# Editing a minibinder against a thioesterase family protein

The site on this target, a thioesterase family protein from Alphaproteobacteria, mixes nonpolar side chains with acidic and basic ones. The chemical problem is to bury the nonpolar surface without leaving polar groups stripped of water and short of partners.

Target sequence: MTEPMHLYDAVVLKEWVDFNGHMNDAAYAIPFSRAIDALMDQIGLDAEGRKATNHTLFTLAMQLRFHHEVKEGAPLKVSGQILEIDAKRLRLYQWLRHGETGTLLATCEQLLASIDQTGPKISPFPTEAGAALQKLASDHASFPTPEDAGQGIALKRK

Starting binder, 65 residues: DDDDDDFDGDDEYVMIIEFYPLADDDDFDGEFTEEQRNTATVTVITTDKDGKETTREYELPIRRH

The two are predicted to dock like this:
């Protein structure tokens, strides 16, 4: 309802927890990062699309906010909202929730860039991916902007 | 600062990881130095139940593929 796009399902793995059985803070980045692969698949930057265009996305910055601990074996659900795009970058906000209880465990805000891999360098999105992102951003604009978004991560423009 | 060396289970905190910090500047034209490709800047902000924030910053080397 408040989270426009489901991206990723997981289970907290043994290798993600510390000696007390709780997911360690660095491991929270893993489901958020894997959710980016799901976004790329939806916008035509799947394996074939990346090969055909020689493009990918790089995370430029990632801001995680931690709200609750979670134990090994817990189901996880990642959702996201595109907050802002331009010709070559996007800002994505993501929620990590307990898959059974719905408890908010963490959020992640990422700034991502379209990368021409021949450099590597930042370059405009390929046409299909850019159009898909514009459509997602338009659909997502009807959802509330998270109150903690934009705290040090933003597209800088002249 | 003196209060920021422990996390308990009730604290909330923010971890900021910058892989390519110059790339978010609108004057940046898109090519990266070797240093920019090989390190990440990590900022951790801890907020306790009373809203008190503490901040730590460090660099991590990252491996290229």
């Amino acid at each position: 309802m408040t989270e426009p796009m489901h991206l990723y399902d997981a289970v907290v793995l043994k290798e993600w927890v510390d000696f007390n059985g709780h997911m360690n803070d660095a491991a929270y980045a893993i489901p958020f990062s894997r959710a980016i692969d799901a976004l790329m698949d939806q916008i035509g930057l799947d394996a074939e699309g990346r090969k055909a265009t020689n493009h990918t996305l790089f995370t430029l910055a990632m801001q995680l906010r931690f709200h609750h601990e979670v134990k090994e074996g817990a189901p996880l659900k990642v959702s996201g909202q595109i907050l802002e795009i331009d010709a070559k970058r996007l800002r994505l906000y993501q929620w990590l929730r307990h898959g059974e209880t719905g408890t908010l465990l963490a959020t992640c805000e990422q700034l991502l860039a379209s990368i021409d891999q021949t450099g590597p360098k930042i370059s405009p999105f390929p046409t299909e991916a850019g159009a898909a992102l514009q459509k997602l951003a338009s659909d997502h604009a009807s959802f509330p902007t998270p109150e903690d978004a934009g705290q040090g991560i933003a597209l800088k423009r002249k | 600062d003196d209060d920021d060396d422990d996390f308990d289970g009730d604290d909330e905190y923010v971890m900021i990881i910058e892989f390519y910090p110059l790339a978010d500047d609108d004057d940046f034209d898109g090519e990266f130095t070797e240093e920019q490709r090989n390190t990440a800047t990590v900022t951790v902000i801890t907020t306790d139940k009373d809203g008190k924030e503490t901040t730590r910053e460090y660099e991590l080397p990252i491996r290229r593929h």

All structures and binding outcomes here are computed with a model, not measured. Each trial edits the best design so far, called the baseline. Residues belong to the binder unless marked as the target's.

## Trial 1: glutamate 31 to alanine

Predicted binding is essentially unchanged, and the baseline stays. The model cannot place the binder reliably with or without this loop carboxylate, so there are no contacts to compare.

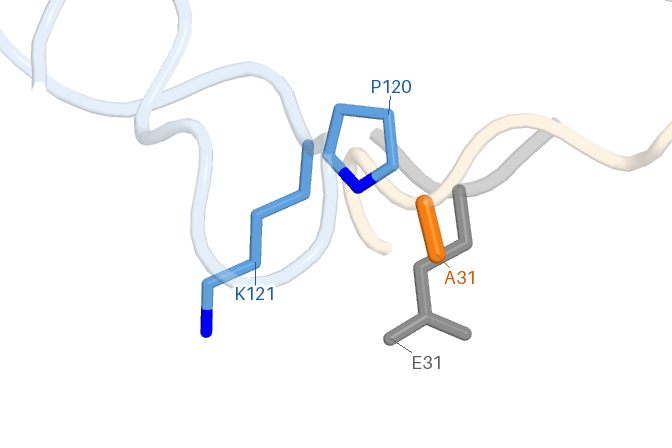
Glutamate 31 to alanine, with the old side chain gray, the new one orange, and target Pro120 and Lys121 blue. Only one of the repeated predictions is pictured each time, with dashes for its possible hydrogen bonds; the text follows the consensus of the predictions, so the two can differ.

## Trial 2: valine 44 to phenylalanine, arginine 64 to glutamine

The pair improves predicted binding and becomes the baseline. The binder now takes a defined position, with its loop residue Gln64 hydrogen bonding to the backbone of target Thr59. Phe44, in the second strand, has no consistent partner. A neutral amide may suit that backbone better than a long, charged arginine, but neither edit is tested alone.

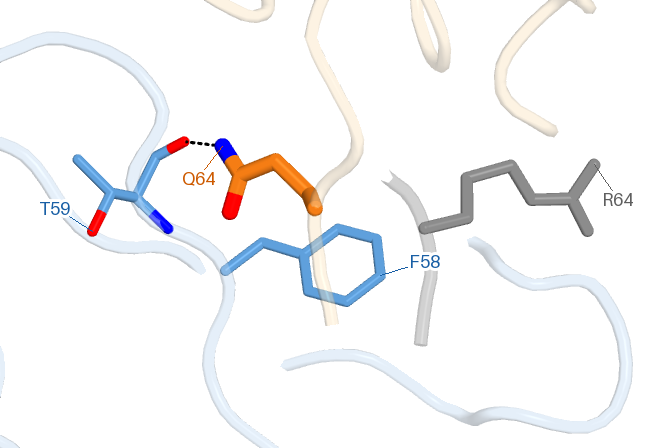
Arginine 64 to glutamine beside target Phe58 and Thr59, with the old binder overlaid on the new pose.

## Trial 3: aspartate 5 to glutamate

The longer acid leaves predicted binding about level and is not kept. Neither side chain engages the target steadily from this loop. Elsewhere, Glu31 loses its packing against target Lys121 at no evident cost.

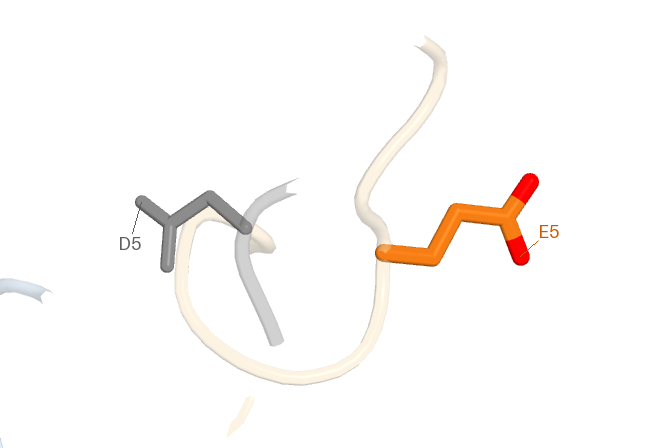
Aspartate 5 to glutamate, with the old binder overlaid on the new pose and no target residue close enough to draw.

## Trial 4: isoleucine 16 to valine, tyrosine 20 to arginine, glycine 30 to serine

These edits are predicted to weaken binding and are dropped. In the baseline, Ile16 of the first strand rests on target Gln63, and Gly30 grazes target Lys121 and Ile122. Loop residue Tyr20 lies against target Phe58 and Leu60, sharing a backbone hydrogen bond with the latter. The variant has no reliable placement. Putting a charge beside nonpolar residues is a plausible cause, though any of the edits could contribute.

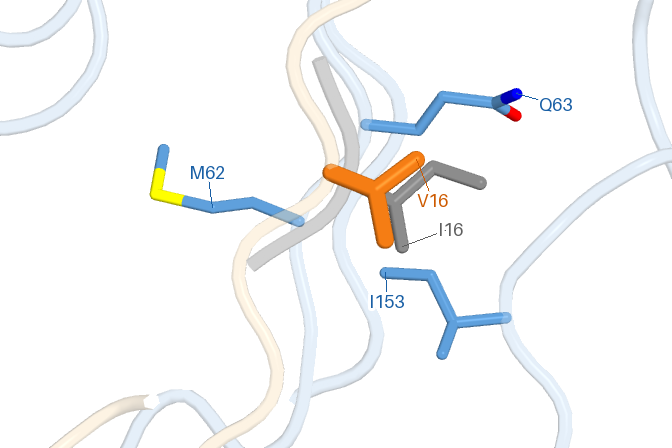
Isoleucine 16 to valine, with target Met62, Gln63 and Ile153.

## Trial 5: aspartate 26 to proline, phenylalanine 28 to methionine

By the score, this loop variant is comparable to the baseline, which stands. Pro26 gives up Asp26's backbone hydrogen bonds to target Lys88 and Lys156 and its contact with target Arg157. Met28 keeps the backbone bond to target Lys88 but leans on target Arg89 instead of Ile122. Other contacts shift too, and gains such as Leu22 and Phe32 meeting target Leu60 may offset the losses.

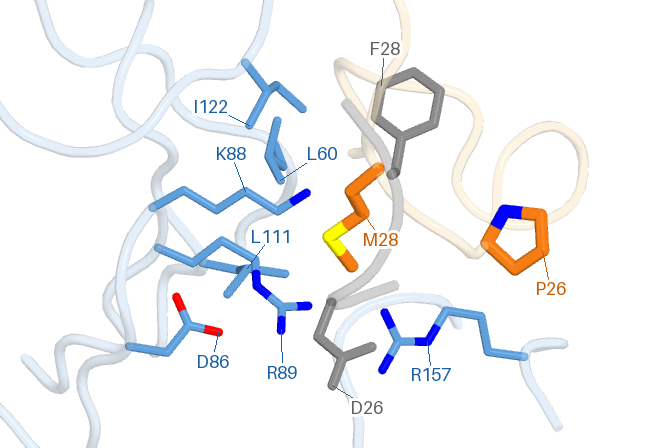
Phenylalanine 28 to methionine and aspartate 26 to proline, with target residues including Lys88, Arg89, Ile122 and Arg157.

## Trial 6: aspartate 5 to leucine

Leucine is predicted to strengthen binding and is carried forward. Where the aspartate has no lasting contact, Leu5 settles against target Asp25 and Phe66. A nonpolar side chain can cover the ring without repelling the carboxylate, which would also explain why glutamate offers nothing here. Nearby, Asp3 gains a hydrogen bond to the backbone of target Asp25, although it approaches the like charges of target Asp18 and Asp25.

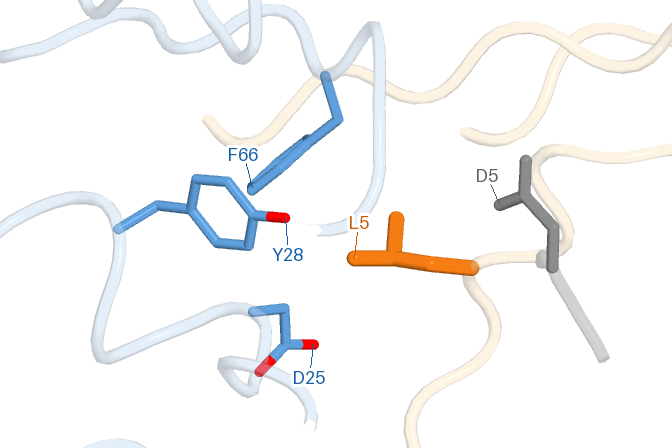
Aspartate 5 to leucine near target Asp25, Tyr28 and Phe66, with the old binder overlaid on the new pose.

## Trial 7: arginine 37 to methionine, lysine 52 to asparagine, tyrosine 58 to arginine

This combination is superior by the score and becomes the baseline. In the helix, Met37 keeps the arginine's contact with target Pro120 and adds target Phe58, a good match for a flexible nonpolar chain. In the third strand, Arg58 forms a salt bridge with target Asp25, which the tyrosine only brushes, while position 52 remains unengaged. Phe44 also comes to rest on target Asp25 and Phe66. Both Met37 and Arg58 look useful, but their effects cannot be separated.

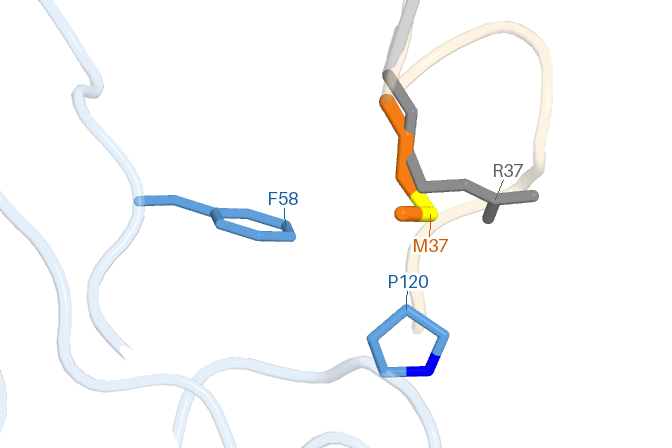
Arginine 37 to methionine, with target Phe58 and Pro120.

## Trial 8: aspartate 3 to phenylalanine, glutamate 18 to arginine, isoleucine 62 to phenylalanine

Predicted binding is reduced, so the baseline holds. Phe3 replaces an acid near target Asp18 and Asp25 with packing on the latter, and strand position 18 stays marginal. Loop residue Ile62 nestles among target Ala29, Ile30, Ser33 and Met62, whereas Phe62 finds no stable seat. The Arg58 salt bridge also disappears. These losses may outweigh any relief of charge repulsion.

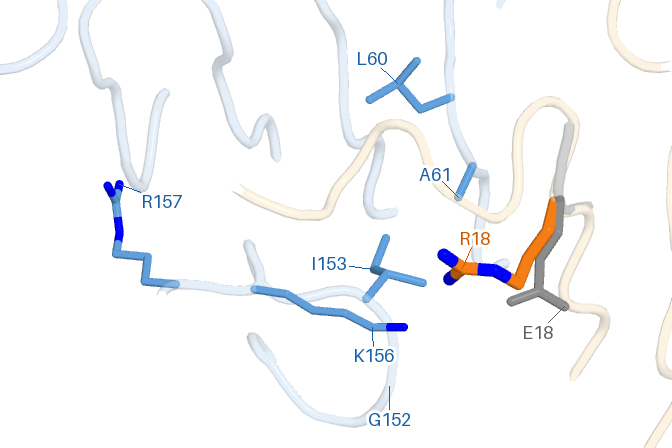
Glutamate 18 to arginine, with target residues including Leu60, Ala61, Gly152 and Ile153.

## Trial 9: histidine 65 to tryptophan

Tryptophan is inferior by the score and is discarded. The terminal His65 fits against target Ser33, Ile36 and Met40, hydrogen bonds to target Asp37, and bonds through its backbone to target Thr56. Trp65 only skims target Asp37 and residues 57 to 59, and Pro61 and Ile62 lose some packing as well. The larger ring probably cannot reproduce histidine's fit and hydrogen-bond geometry.

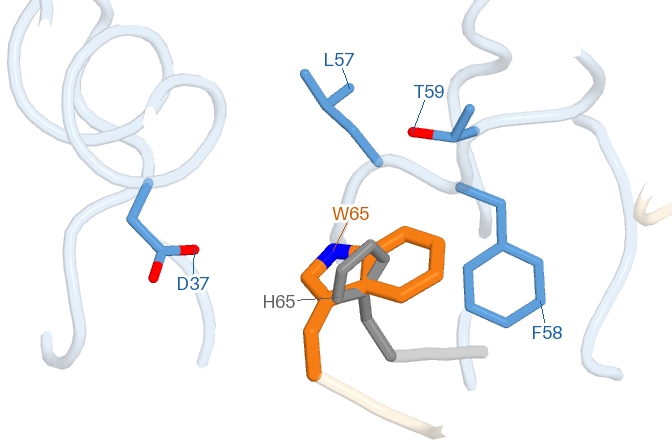
Histidine 65 to tryptophan near target Asp37, Leu57, Phe58 and Thr59, with the old binder overlaid on the new pose.

## Trial 10: aspartate 1 to glutamate

This edit reduces predicted binding and is not kept. Neither acid makes a persistent contact from the binder's N-terminus, so the contacts do not explain the result.

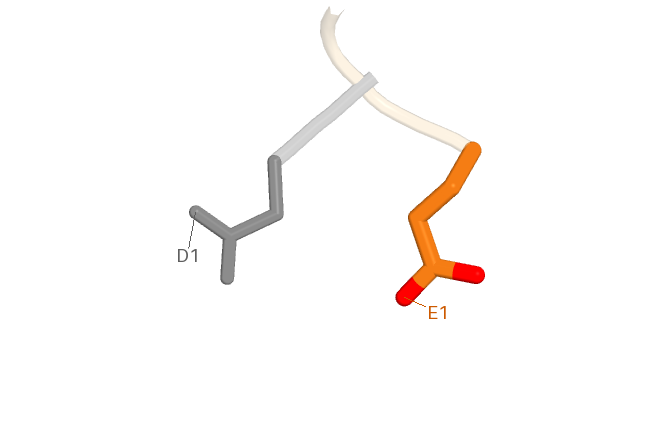
Aspartate 1 to glutamate, with the old binder overlaid on the new pose and no target residue in drawing range.

## Trial 11: glutamate 53 to phenylalanine

Binding is predicted to weaken, and the glutamate stays. This third-strand position has no steady partner in either form. Elsewhere, Pro61 leaves target Ala26, and Ile62 leaves target Ala29 and Ile30, suggesting an indirect effect on the C-terminal tail.

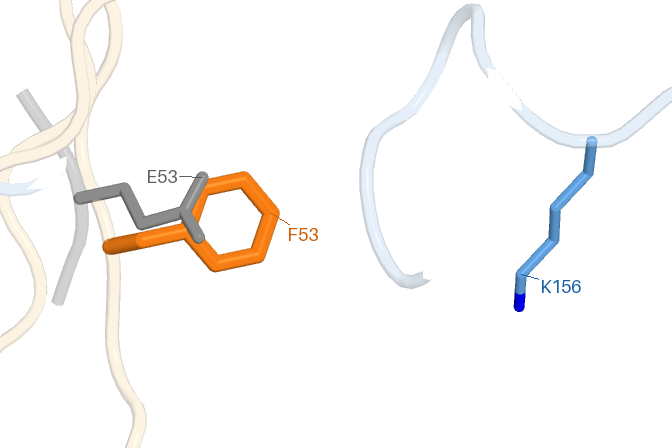
Glutamate 53 to phenylalanine, with target Lys156.

## Trial 12: glycine 30 to glutamate

Predicted binding is improved, giving a new baseline. Gly30 lightly touches the target loop from Pro120 to Ile122, and Glu30 likewise only grazes target Pro120 and Lys121. Elsewhere, Asp3 gains packing on target Asp25. Attraction to the lysine could help, but Glu30 forms no salt bridge, so the reason is uncertain.

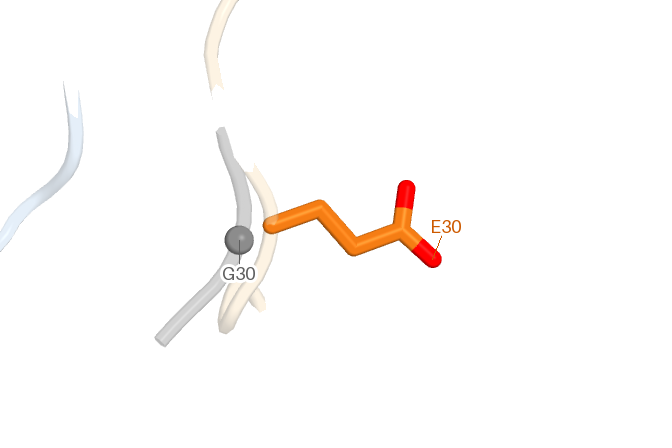
Glycine 30 to glutamate, with no target residue close enough to draw.

## Trial 13: isoleucine 62 to leucine

The swap greatly reduces predicted binding and is rejected. Ile62 sits on the target helix at Ala29, Ile30 and Ser33, while Leu62 holds none of these contacts. The two residues are isomers, so shape probably matters more than hydrophobicity alone. Phenylalanine's loss of the same contacts in trial 8 fits that reading.

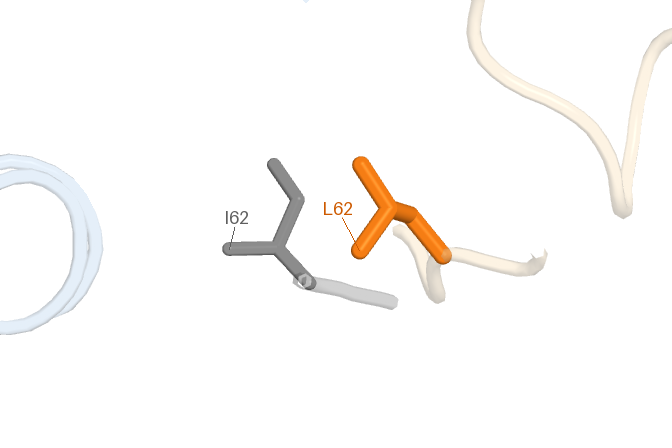
Isoleucine 62 to leucine, with the old binder overlaid on the new pose and no target residue in drawing range.

## Trial 14: threonine 46 to isoleucine, proline 61 to glutamate, arginine 63 to proline

The variant is inferior by the score and is set aside. Strand position 46 is unengaged before and after. In the tail, Glu61 loses the proline's packing on target Ala26, and Pro63 loses the arginine's faint contact with target Ser33. Moving a proline may reshape the tail, but this trial isolates no single cause.

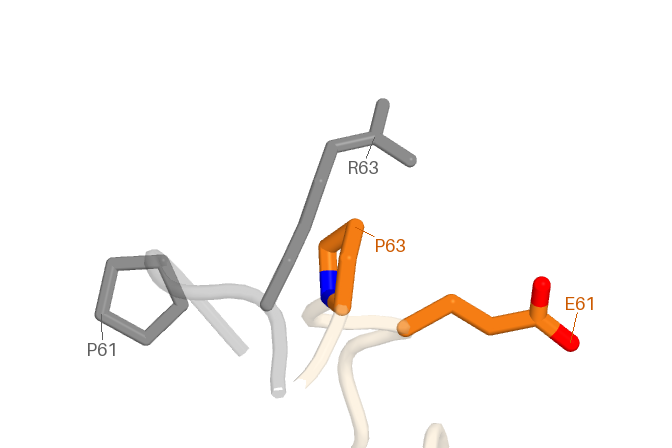
Proline 61 to glutamate and arginine 63 to proline, with the old binder overlaid on the new pose and no target residue drawn.

## Trial 15: arginine 63 to proline

Alone, this edit is predicted to weaken binding sharply, and the baseline stands. The light touch on target Ser33 vanishes, and Asp3 and Phe44 come off target Asp25. Since Arg63 itself contacts so little, proline's restricted backbone is the likelier cause. The milder loss in trial 14 suggests that the accompanying edits partly compensate.

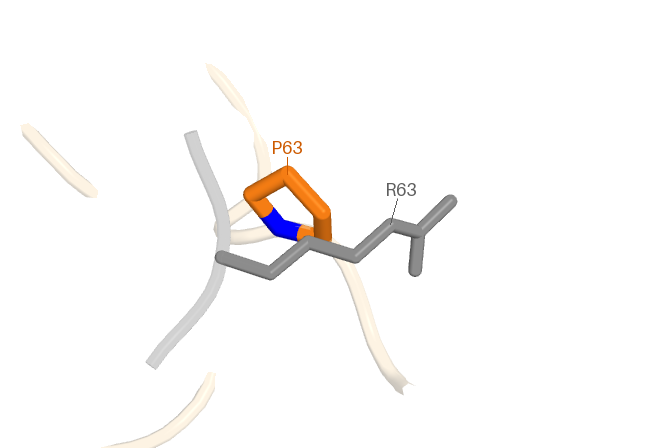
Arginine 63 to proline, with the old binder overlaid on the new pose and no target residue near enough to show.

## Trial 16: phenylalanine 7 to alanine, isoleucine 17 to leucine, alanine 23 to glutamate

This set is far inferior by the score and is dropped. In the baseline, loop residue Phe7 lies along target Phe66 to Glu69, Ile17 meets target Met62 through packing and a backbone hydrogen bond, and Ala23 brushes target Leu60. After the edits, the model cannot settle on a placement. Losing the ring or disturbing the first strand could each be responsible, and the added charge is not ruled out.

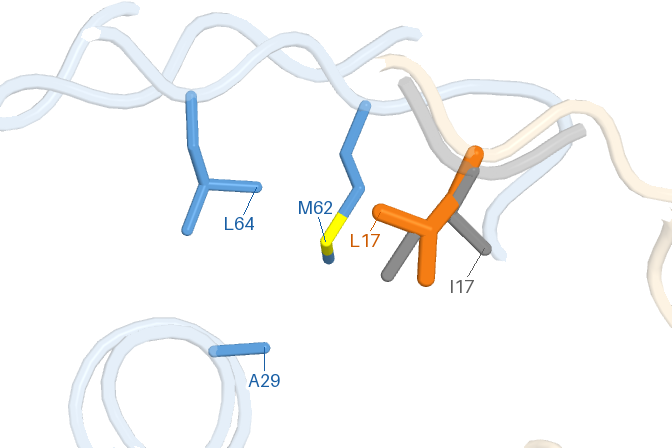
Isoleucine 17 to leucine, with target Ala29, Met62 and Leu64.

## Trial 17: tyrosine 20 to alanine

Predicted binding is about the same, so the tyrosine stays. In this baseline Tyr20 no longer holds the contacts seen in trial 4, and Ala20 makes no steady ones either. The ring appears dispensable in this setting.

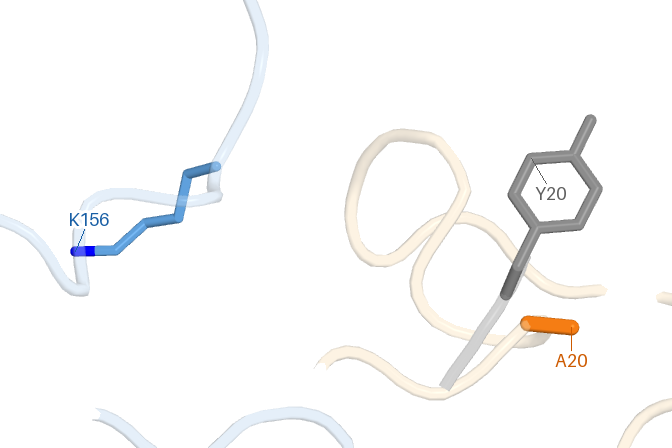
Tyrosine 20 to alanine, with target Lys156.

## The resulting design

The best design is the baseline from trial 12, with predicted binding far better than at the start. It carries Leu5, Glu30, Met37, Phe44, Asn52, Arg58 and Gln64.

Final sequence: DDDDLDFDGDDEYVMIIEFYPLADDDDFDEEFTEEQMNTATVTFITTDKDGNETTRERELPIRQH

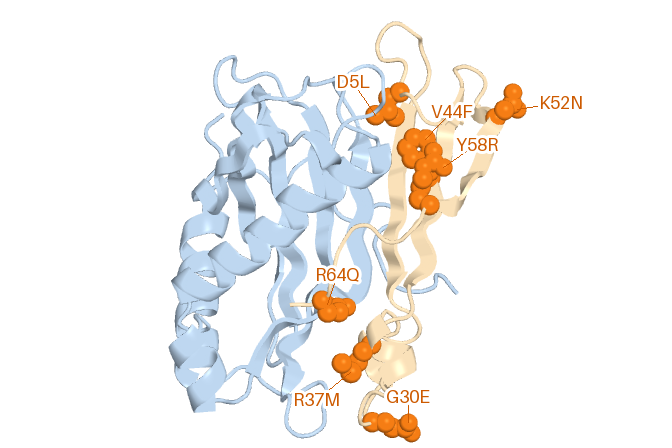
The final complex, with the target pale blue, the binder pale orange, and side chains that differ from the start as orange spheres.

## What the predictions favor

The modelled interface centres on strand pairing: Tyr13, Met15, Ile17 and Phe19 make backbone hydrogen bonds with target Phe66, Leu64, Met62 and Leu60, respectively. Nonpolar side chains flank this strand, with Leu5, Phe7 and Phe44 around target Phe66, and Phe32 and Met37 on target Phe58. Complementary charges pair Arg58 with target Asp25, Asp26 with target Arg89, and Asp29 with target Lys121. Most of these roles rest on the modelled structure rather than on single edits.

In the tail, the predictions favor a beta-branched isoleucine at 62 against the target helix and a compact, hydrogen-bonding histidine at 65 beside target Asp37. Pro61 and the amide of Gln64 add contacts, though neither is tested alone.

The predictions disfavor leucine at 62, proline at 63 and tryptophan at 65, and prefer leucine to an acid at 5. Even positions 1 and 53, which lack steady contacts, cannot be assumed free to change, since edits at both reduce predicted binding.